# A minibinder on the edge of an alpha/beta hydrolase

Our target is an alpha/beta hydrolase from Eubacteriales, and our binder is a miniprotein of 82 residues. Every structure here is computed, and every change in binding is a model's prediction rather than a measurement.

The target: MKAIIGDLNINYIDEGQGPLLVMLHGWGSNIDLFSQVINFTRKGYHTVAMDMPGFGKSDEPKEPMNVDDYVNFVLDFIKTLYPEEKEIIFLGHSMGGRIIIKLASGIHDGRIESSFTIPKVILTDSAGIIPVKTEAQKKRTRRYKFYKNLITKTGIAKAFPGTLDALQKKFGSADYAAASQVMRQSLVKVVNEDLEPYMPSVTMPVLLIWGDKDTATPLSDGQKMEKLMPEAGLAVIEGAGHYSFIDNTYLFNKILGSFLGIGF

The starting design: MRVKFYSDEKKKGAEEVLLALLRAARSDRAGRFIIDIYTRIDGKTRFFLWEVRRSPDPDTVEVREIDDDGRPTDRRLNLRLD

Co-folded model of the target and the binder:
Amino acid sequence: MKAIIGDLNINYIDEGQGPLLVMLHGWGSNIDLFSQVINFTRKGYHTVAMDMPGFGKSDEPKEPMNVDDYVNFVLDFIKTLYPEEKEIIFLGHSMGGRIIIKLASGIHDGRIESSFTIPKVILTDSAGIIPVKTEAQKKRTRRYKFYKNLITKTGIAKAFPGTLDALQKKFGSADYAAASQVMRQSLVKVVNEDLEPYMPSVTMPVLLIWGDKDTATPLSDGQKMEKLMPEAGLAVIEGAGHYSFIDNTYLFNKILGSFLGIGF
Amino acid sequence: MRVKFYSDEKKKGAEEVLLALLRAARSDRAGRFIIDIYTRIDGKTRFFLWEVRRSPDPDTVEVREIDDDGRPTDRRLNLRLD
């Protein structure tokens, strides 16, 4: 389905009936990865998932977006399509978890005015904690800074246009290297914000679902979120990685369904 | 398949999640859904393995604390699941 939200054409899924459940995907992902979860949750919930600006079949944003900009987008989406909803349950994967942490804490702290409340949250393999760098990662950062300074301060960039862009692609993640300029700027804004200070203000019941093999958002992040969020519990799926809802869909849906009250 | 569940005894919202997971495990006749429970008690408590077993009462689950040697302690809880 397609809808205009602000000036952006947004692709989304709207399936099932009952309480509203909104699903937010991670960076570089789209709503198609939620298909098996949506097939399950539509049995008891009005299930909605959108391709965020810059992803899937949705328009790219015109300006770089930070986490607050994505939060405002989600609020505009709900106001446009579901203005009468008074309670909304959110599920977030990876970057989608960043958005939910800021939204829920913002409502609690009075930074965000909202027409709805959030009775439950699910965070699966969520981002929001700044990684501790290994010695190899620190060395890679020093090498990047060295070559960047060499290129920018010595006239190499003037003599050989594009060398700075090539360096940034080489040292950046696969997501960074593949992204447009607007999305590269957005990625930097999103991943560099530490959301740990907001987590104590996420006060509703939270189901944290994590794979113990997740290397992108390690289990230790989920353990920290469980300690910081006053009503959170952490369920760990052994053998699952960063996409626990794909790696073990049966067990993921059993855990999720138990929290949502969907039949067993 | 195994789920490890982590919480704090003082969190009512986390208790809701735990009770829901225990209901799901009880309904899994194939035994494919096994839950190991680790909860903080008195703030500085170590994580103990709580072994969830079926109670003789069909509406309850008996949860026993397991010590570091893998033996049940005298601490038991009967949790009502409906």

Let's begin with how it sits. The binder's first strand runs alongside a target strand, with K4 and Y6 making backbone hydrogen bonds to the target's V236 and L234. The binder's first helix starts at the target's E231 and lies across its I255, S258 and F259. From the second strand, R32 and F33 reach the target's helix around Y250 and L251.

We compare each new design with the best so far, which we call the working design.

## The paired strand and the neighboring helix

We start with Y6W and G13H. Besides pairing backbones, the binder's Y6 packs against the target's L234 and V236, while G13 makes a backbone hydrogen bond to the target's E231. The pair is worth a look, because it is predicted to impair binding severely. The model cannot place this variant with confidence, so we have no new contacts to read. Both swaps add bulk and may crowd the interface, but we cannot separate them. We keep the starting design.

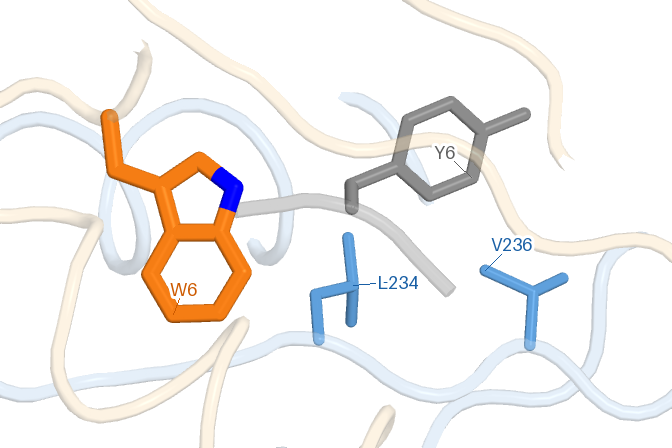
Y6W, laid onto the earlier design's pose beside the target's L234 and V236, with the old side chain gray, the new one orange and target residues blue. Each close-up shows one of several predicted models, with close polar atoms joined by dashes; the description keeps to bonds found in a majority of the models.

Next come R32K and F33E. R32 packs on and hydrogen-bonds to the target's Y250, and F33 rests on its L251 and K254. In simulations of the complex, this variant is predicted to bind less favorably than the working design, and we drop it. Again the placement is uncertain. A carboxylate is probably a poor partner for leucine, though the shorter reach of K32 could matter too.

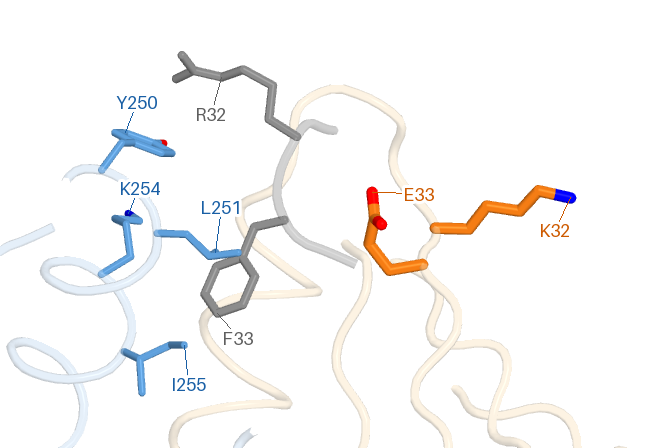
F33E and R32K, laid onto the earlier design's pose near the target's Y250, L251, K254 and I255.

## The rim of the interface

Now take E16L, in the binder's first helix, where the glutamate forms a salt bridge with the target's K120. Where this swap is made, predicted affinity climbs sharply. L16 packs against the target's P205 and F259, and its neighbor V17 gains contact with the target's L207 and G233. Covering nonpolar surface is probably worth more here than the salt bridge, since water competes well for charged groups at a rim. This becomes the working design.

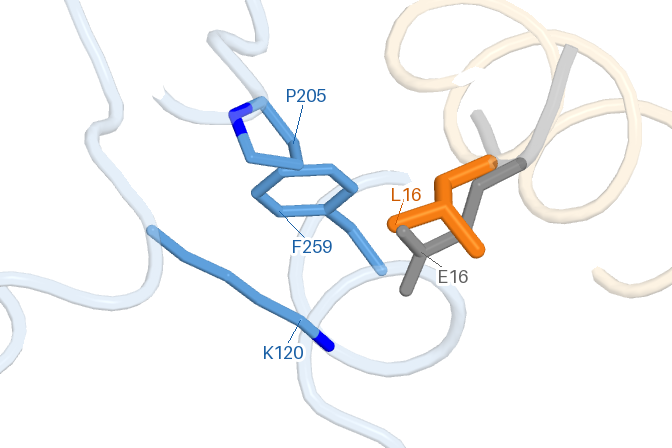
E16L with the target's K120, P205 and F259.

M1Q and D8Q sit at opposite ends of the first strand. M1 packs on the target's Y250 and L251, and D8 only grazes its E226. Computed for the pair: tighter binding. Q1 makes just light contact, while Q8 gains a backbone hydrogen bond to the target's E226, and the binder's K11 loses its bonds to that residue. Removing a negative charge beside a glutamate may help, though neither swap is tested alone. We carry both forward.

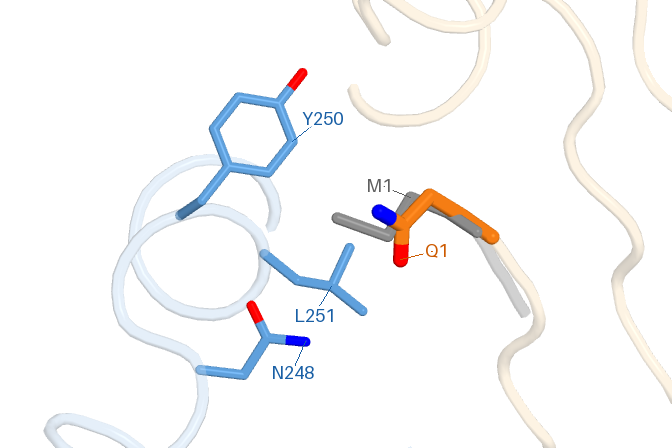
M1Q with the target's N248, Y250 and L251.

Then we have G13S with R40L. G13 holds the target's E231 through its backbone, and R40 forms a salt bridge with the target's E226 and lies against its K227. Set against the working design, this variant's predicted binding is far inferior. S13 keeps the backbone bond, adds another hydrogen bond to E231 and touches the target's P205, but L40 has no lasting contact. The lost salt bridge may be the cost, or serine may fit poorly despite its extra contacts. We keep neither swap.

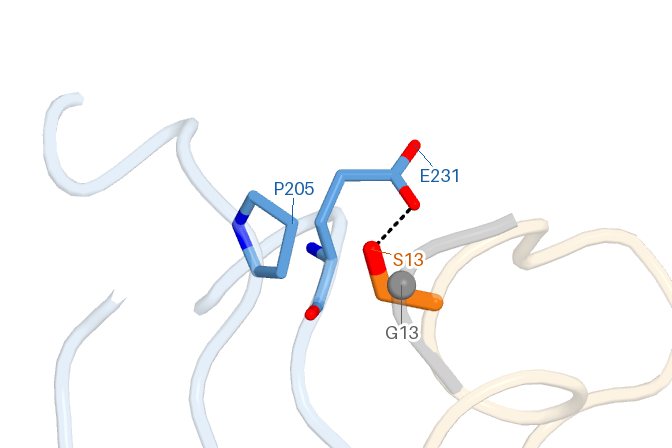
G13S with the target's P205 and E231.

K4F changes a residue that pairs backbones with the target's V236 and packs against it. This swap is worth a look, because it is expected to weaken binding. F4 keeps both contacts and also lies against the target's E238. In the starting design the lysine formed a salt bridge with that glutamate, so a positive charge may suit this acidic neighborhood better than a ring. K4 stays.

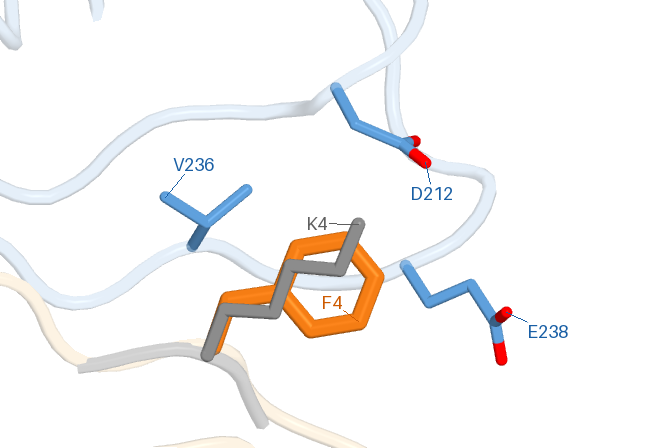
K4F with the target's D212, V236 and E238.

R29E reverses a charge in the loop after the binder's helix, where R29 makes a backbone hydrogen bond to the target's Y250. In simulations, the variant is predicted to bind much less favorably than the working design. E29 makes no persistent contact with the target. Glutamate has the same backbone as arginine, so the side chain presumably helps position the loop. We keep the arginine.

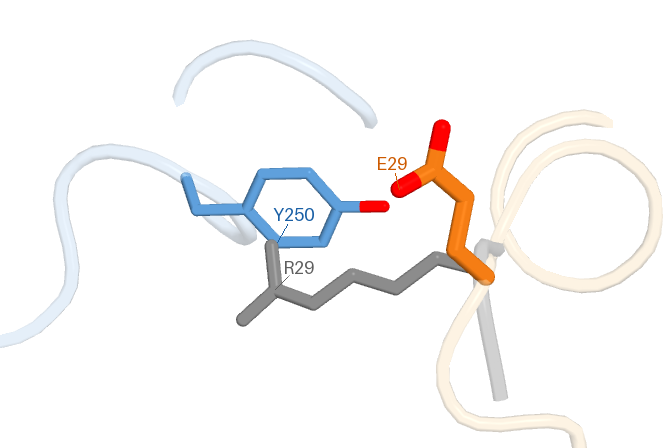
R29E beside the target's Y250.

## Around the target's E226

Consider Y6L with F33Y. In the working design, Y6 pairs with the target's L234, packs on L234 and V236, and hydrogen-bonds to its Q223. F33 packs on the target's L251. Where these swaps are made, predicted affinity falls steeply. L6 keeps the backbone pairing but loses the V236 contact and the Q223 hydrogen bond. Y33 still touches L251, though the binder's R29 lets go of the target's Y250. Leucine lacks tyrosine's reach and hydroxyl, which may explain part of the loss, but either swap could contribute. We discard both.

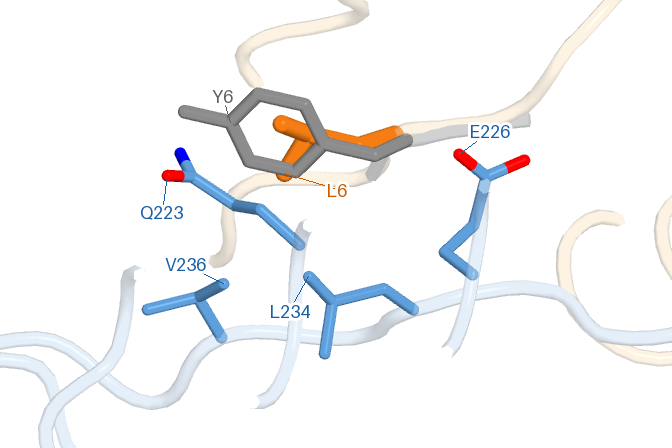
Y6L with the target's Q223, E226, L234 and V236.

The next design combines K11R, S27T and L81I. At this point K11 just packs on the target's E231, S27 hydrogen-bonds to its K254, and L81 has no regular contact. Computed for the trio: tighter binding. R11 forms a salt bridge with the target's E226 and hydrogen-bonds to the backbone of its E226, K227, M229, P230 and A232. T27 keeps serine's bonds, and I81 stays off the interface. Arginine can donate hydrogen bonds in several directions, so it is a plausible source of the gain, although it is not isolated. All three join the working design.

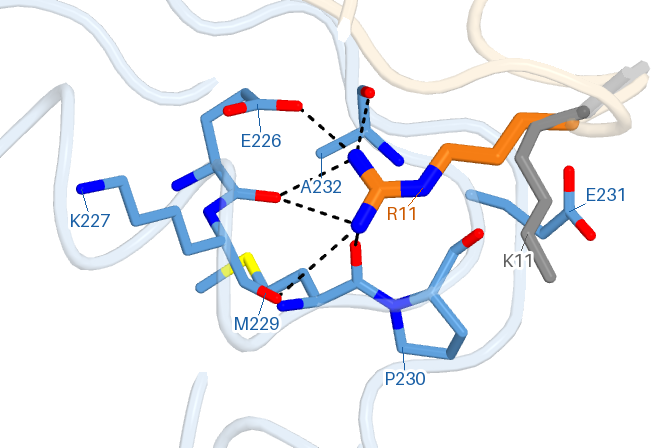
K11R with the target's E226, K227, M229, P230, E231 and A232.

S7A removes a hydroxyl from a first-strand residue that only brushes the target's E226. Set against the working design, its modelled binding is far inferior. A7 lightly touches the target's E226, A232 and G233. Elsewhere, R11 loses its salt bridge and hydrogen bond to E226, and K4 loses its packing on the target's V236. The strand may have shifted, but these contacts don't readily explain so large a loss. S7 stays.

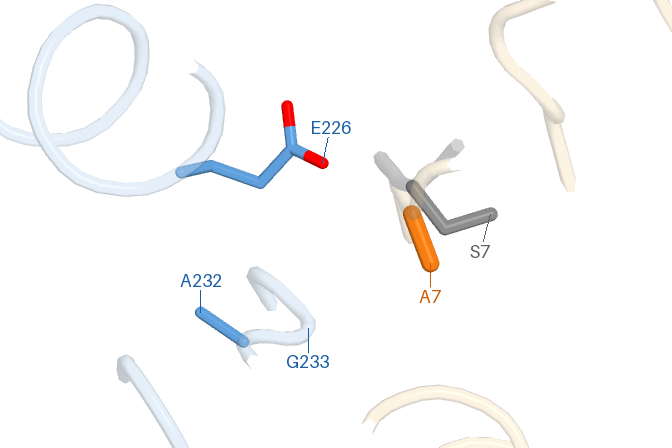
S7A with the target's E226, A232 and G233.

## The helix face and the body of the binder

G13K, V17L and A20S all fall on the binding face of the helix. G13 bonds to the target's E231, V17 packs on its L207, G233 and F259, and A20 packs on its S258 and F259, with a backbone hydrogen bond to S258. The trio is worth a look, because it is predicted to impair binding greatly. No reliable placement emerges. Each residue grows, so the helix may no longer lie close enough, though we can't single out one swap. We leave all three behind.

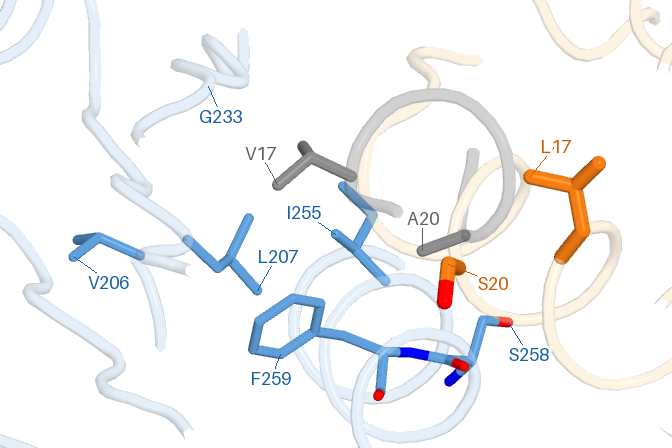
V17L and A20S, laid onto the earlier design's pose among the target's V206, L207, G233, I255, S258 and F259.

I34V trims a second-strand residue that has no consistent contact with the target. In simulations, this variant is expected to bind about as favorably as the working design. V34 also stays clear of the target, and the binder's D36 comes near the like-charged target E238 at no evident cost. One methyl group here seems to matter little, and we stay with I34.

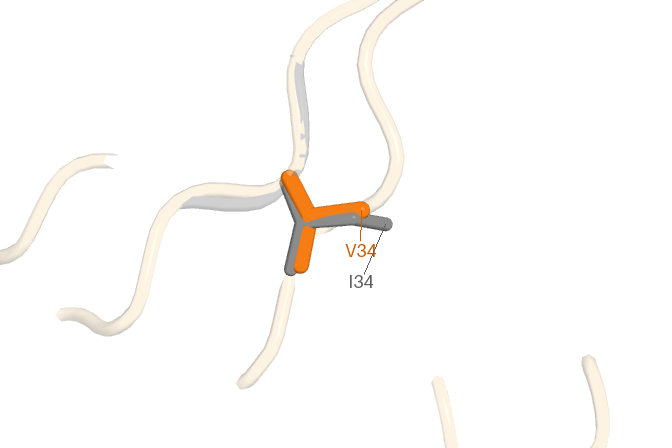
I34V, with no target residue close enough to be drawn.

Now G13E and A24W. G13 has its backbone bond to the target's E231, while A24 packs on the target's K254 and makes a backbone hydrogen bond to its S258. Where these swaps are made, expected affinity drops sharply, and the model finds no convincing arrangement for the complex. Glutamate beside E231 could be repelled, and tryptophan probably overfills alanine's space. Either might be enough, and we keep neither.

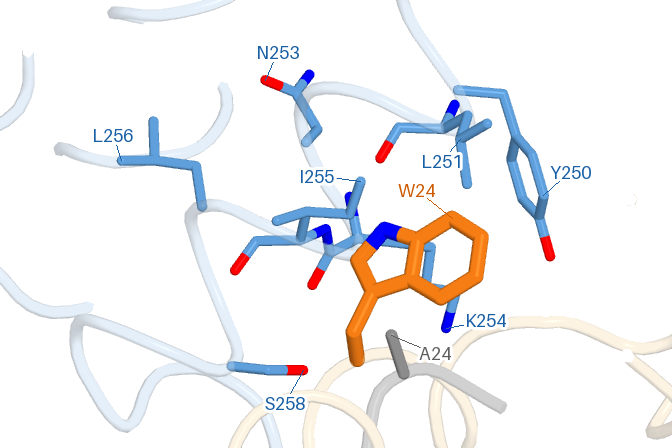
A24W, laid onto the earlier design's pose by the target's helix, including L251, K254, I255 and S258.

F48S and I66L lie in the binder's third and fourth strands, where neither old residue holds a contact with the target. Computed for this pair: tighter binding. The new residues are off the interface too. Q8 regains a backbone hydrogen bond to the target's E226, while R11 loses its bonds to E226 and K227. The binder's own packing may adjust, but the contacts don't account for the gain. This is our new working design.

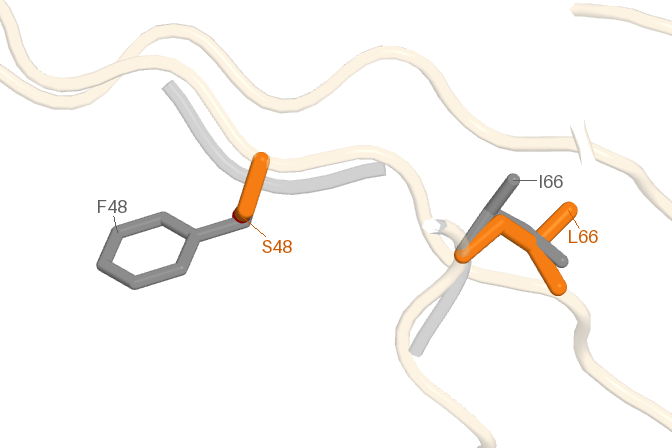
F48S and I66L, with no target residue close enough to be drawn.

## The two flanks

F33Y returns, this time with D82A. F33 packs on the target's L251, and D82, at the binder's tail, has no stable contact. Set against the working design, the variant's predicted binding is inferior. Y33 still packs on L251, A82 remains free, and the binder's D28 gains contact with the target's Y250. The contacts offer no clear cause. Both designs carrying F33Y lose ground, which hints that the hydroxyl is unwelcome, but each includes another swap. We reject the pair.

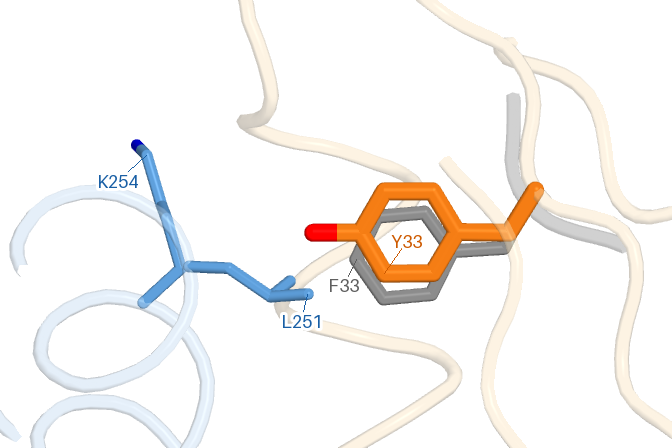
F33Y with the target's L251 and K254.

S7F puts a ring where serine grazes the target's E226. This swap is worth a look, because it is not predicted to move binding appreciably. F7 only skims the target's E226, A232 and G233. The binder's F5 and Y6 gain some packing, while L16 loses the target's P205. Since phenylalanine is tolerated, a missing hydroxyl seems unlikely to explain the alanine result by itself, although the two swaps are made in different working designs. We keep serine.

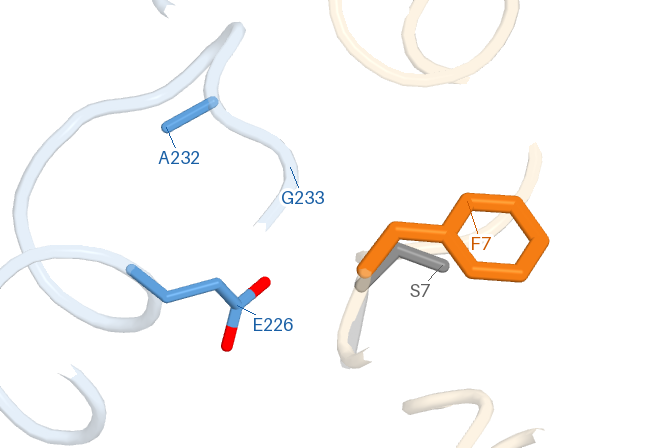
S7F with the target's E226, A232 and G233.

## What this target wants

The best design overall carries M1Q, D8Q, K11R, E16L, S27T, F48S, I66L and L81I. It is predicted to bind far better than the starting design, and the model is confident of its interface.

Its sequence: QRVKFYSQEKRKGAELVLLALLRAARTDRAGRFIIDIYTRIDGKTRFSLWEVRRSPDPDTVEVRELDDDGRPTDRRLNLRID

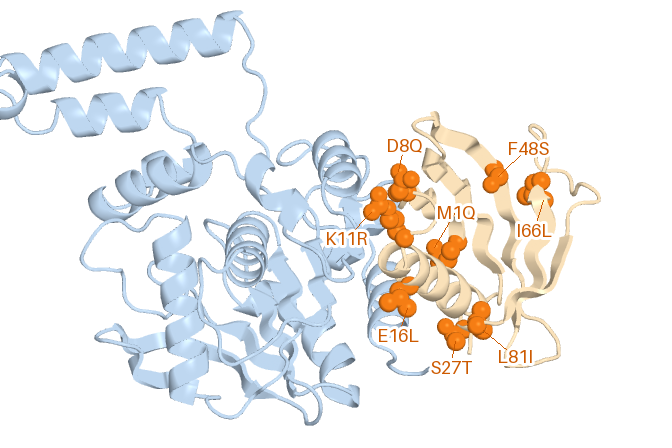
The whole final complex, with the target pale blue, the binder pale orange and the side chains that differ from the start as orange spheres.

The predictions favor a binder strand that pairs with the target's L234 and V236, with lysine at position 4 and tyrosine at 6. Beside it, they favor a close-fitting helix, with L16, V17 and L21 covering the target's P205, L207, I255 and F259. Leucine in place of glutamate at 16 is the clearest single gain. The binder's G13, A20 and A24 appear best left small, although the evidence comes only from combined swaps.

On one flank, the predictions favor R29 at the target's Y250 and F33 on its L251, with T27 hydrogen-bonding to K254. On the other, the target's E226 seems to suit a neutral Q8 and a positive R40. R11 arrives in an improved design, but its bonds to E226 do not persist.

The predictions argue against bulk on the helix face, glutamate at 29, phenylalanine at 4 and alanine at 7. They also give us reason to judge a design as a whole, since some variants gain contacts and still lose predicted affinity.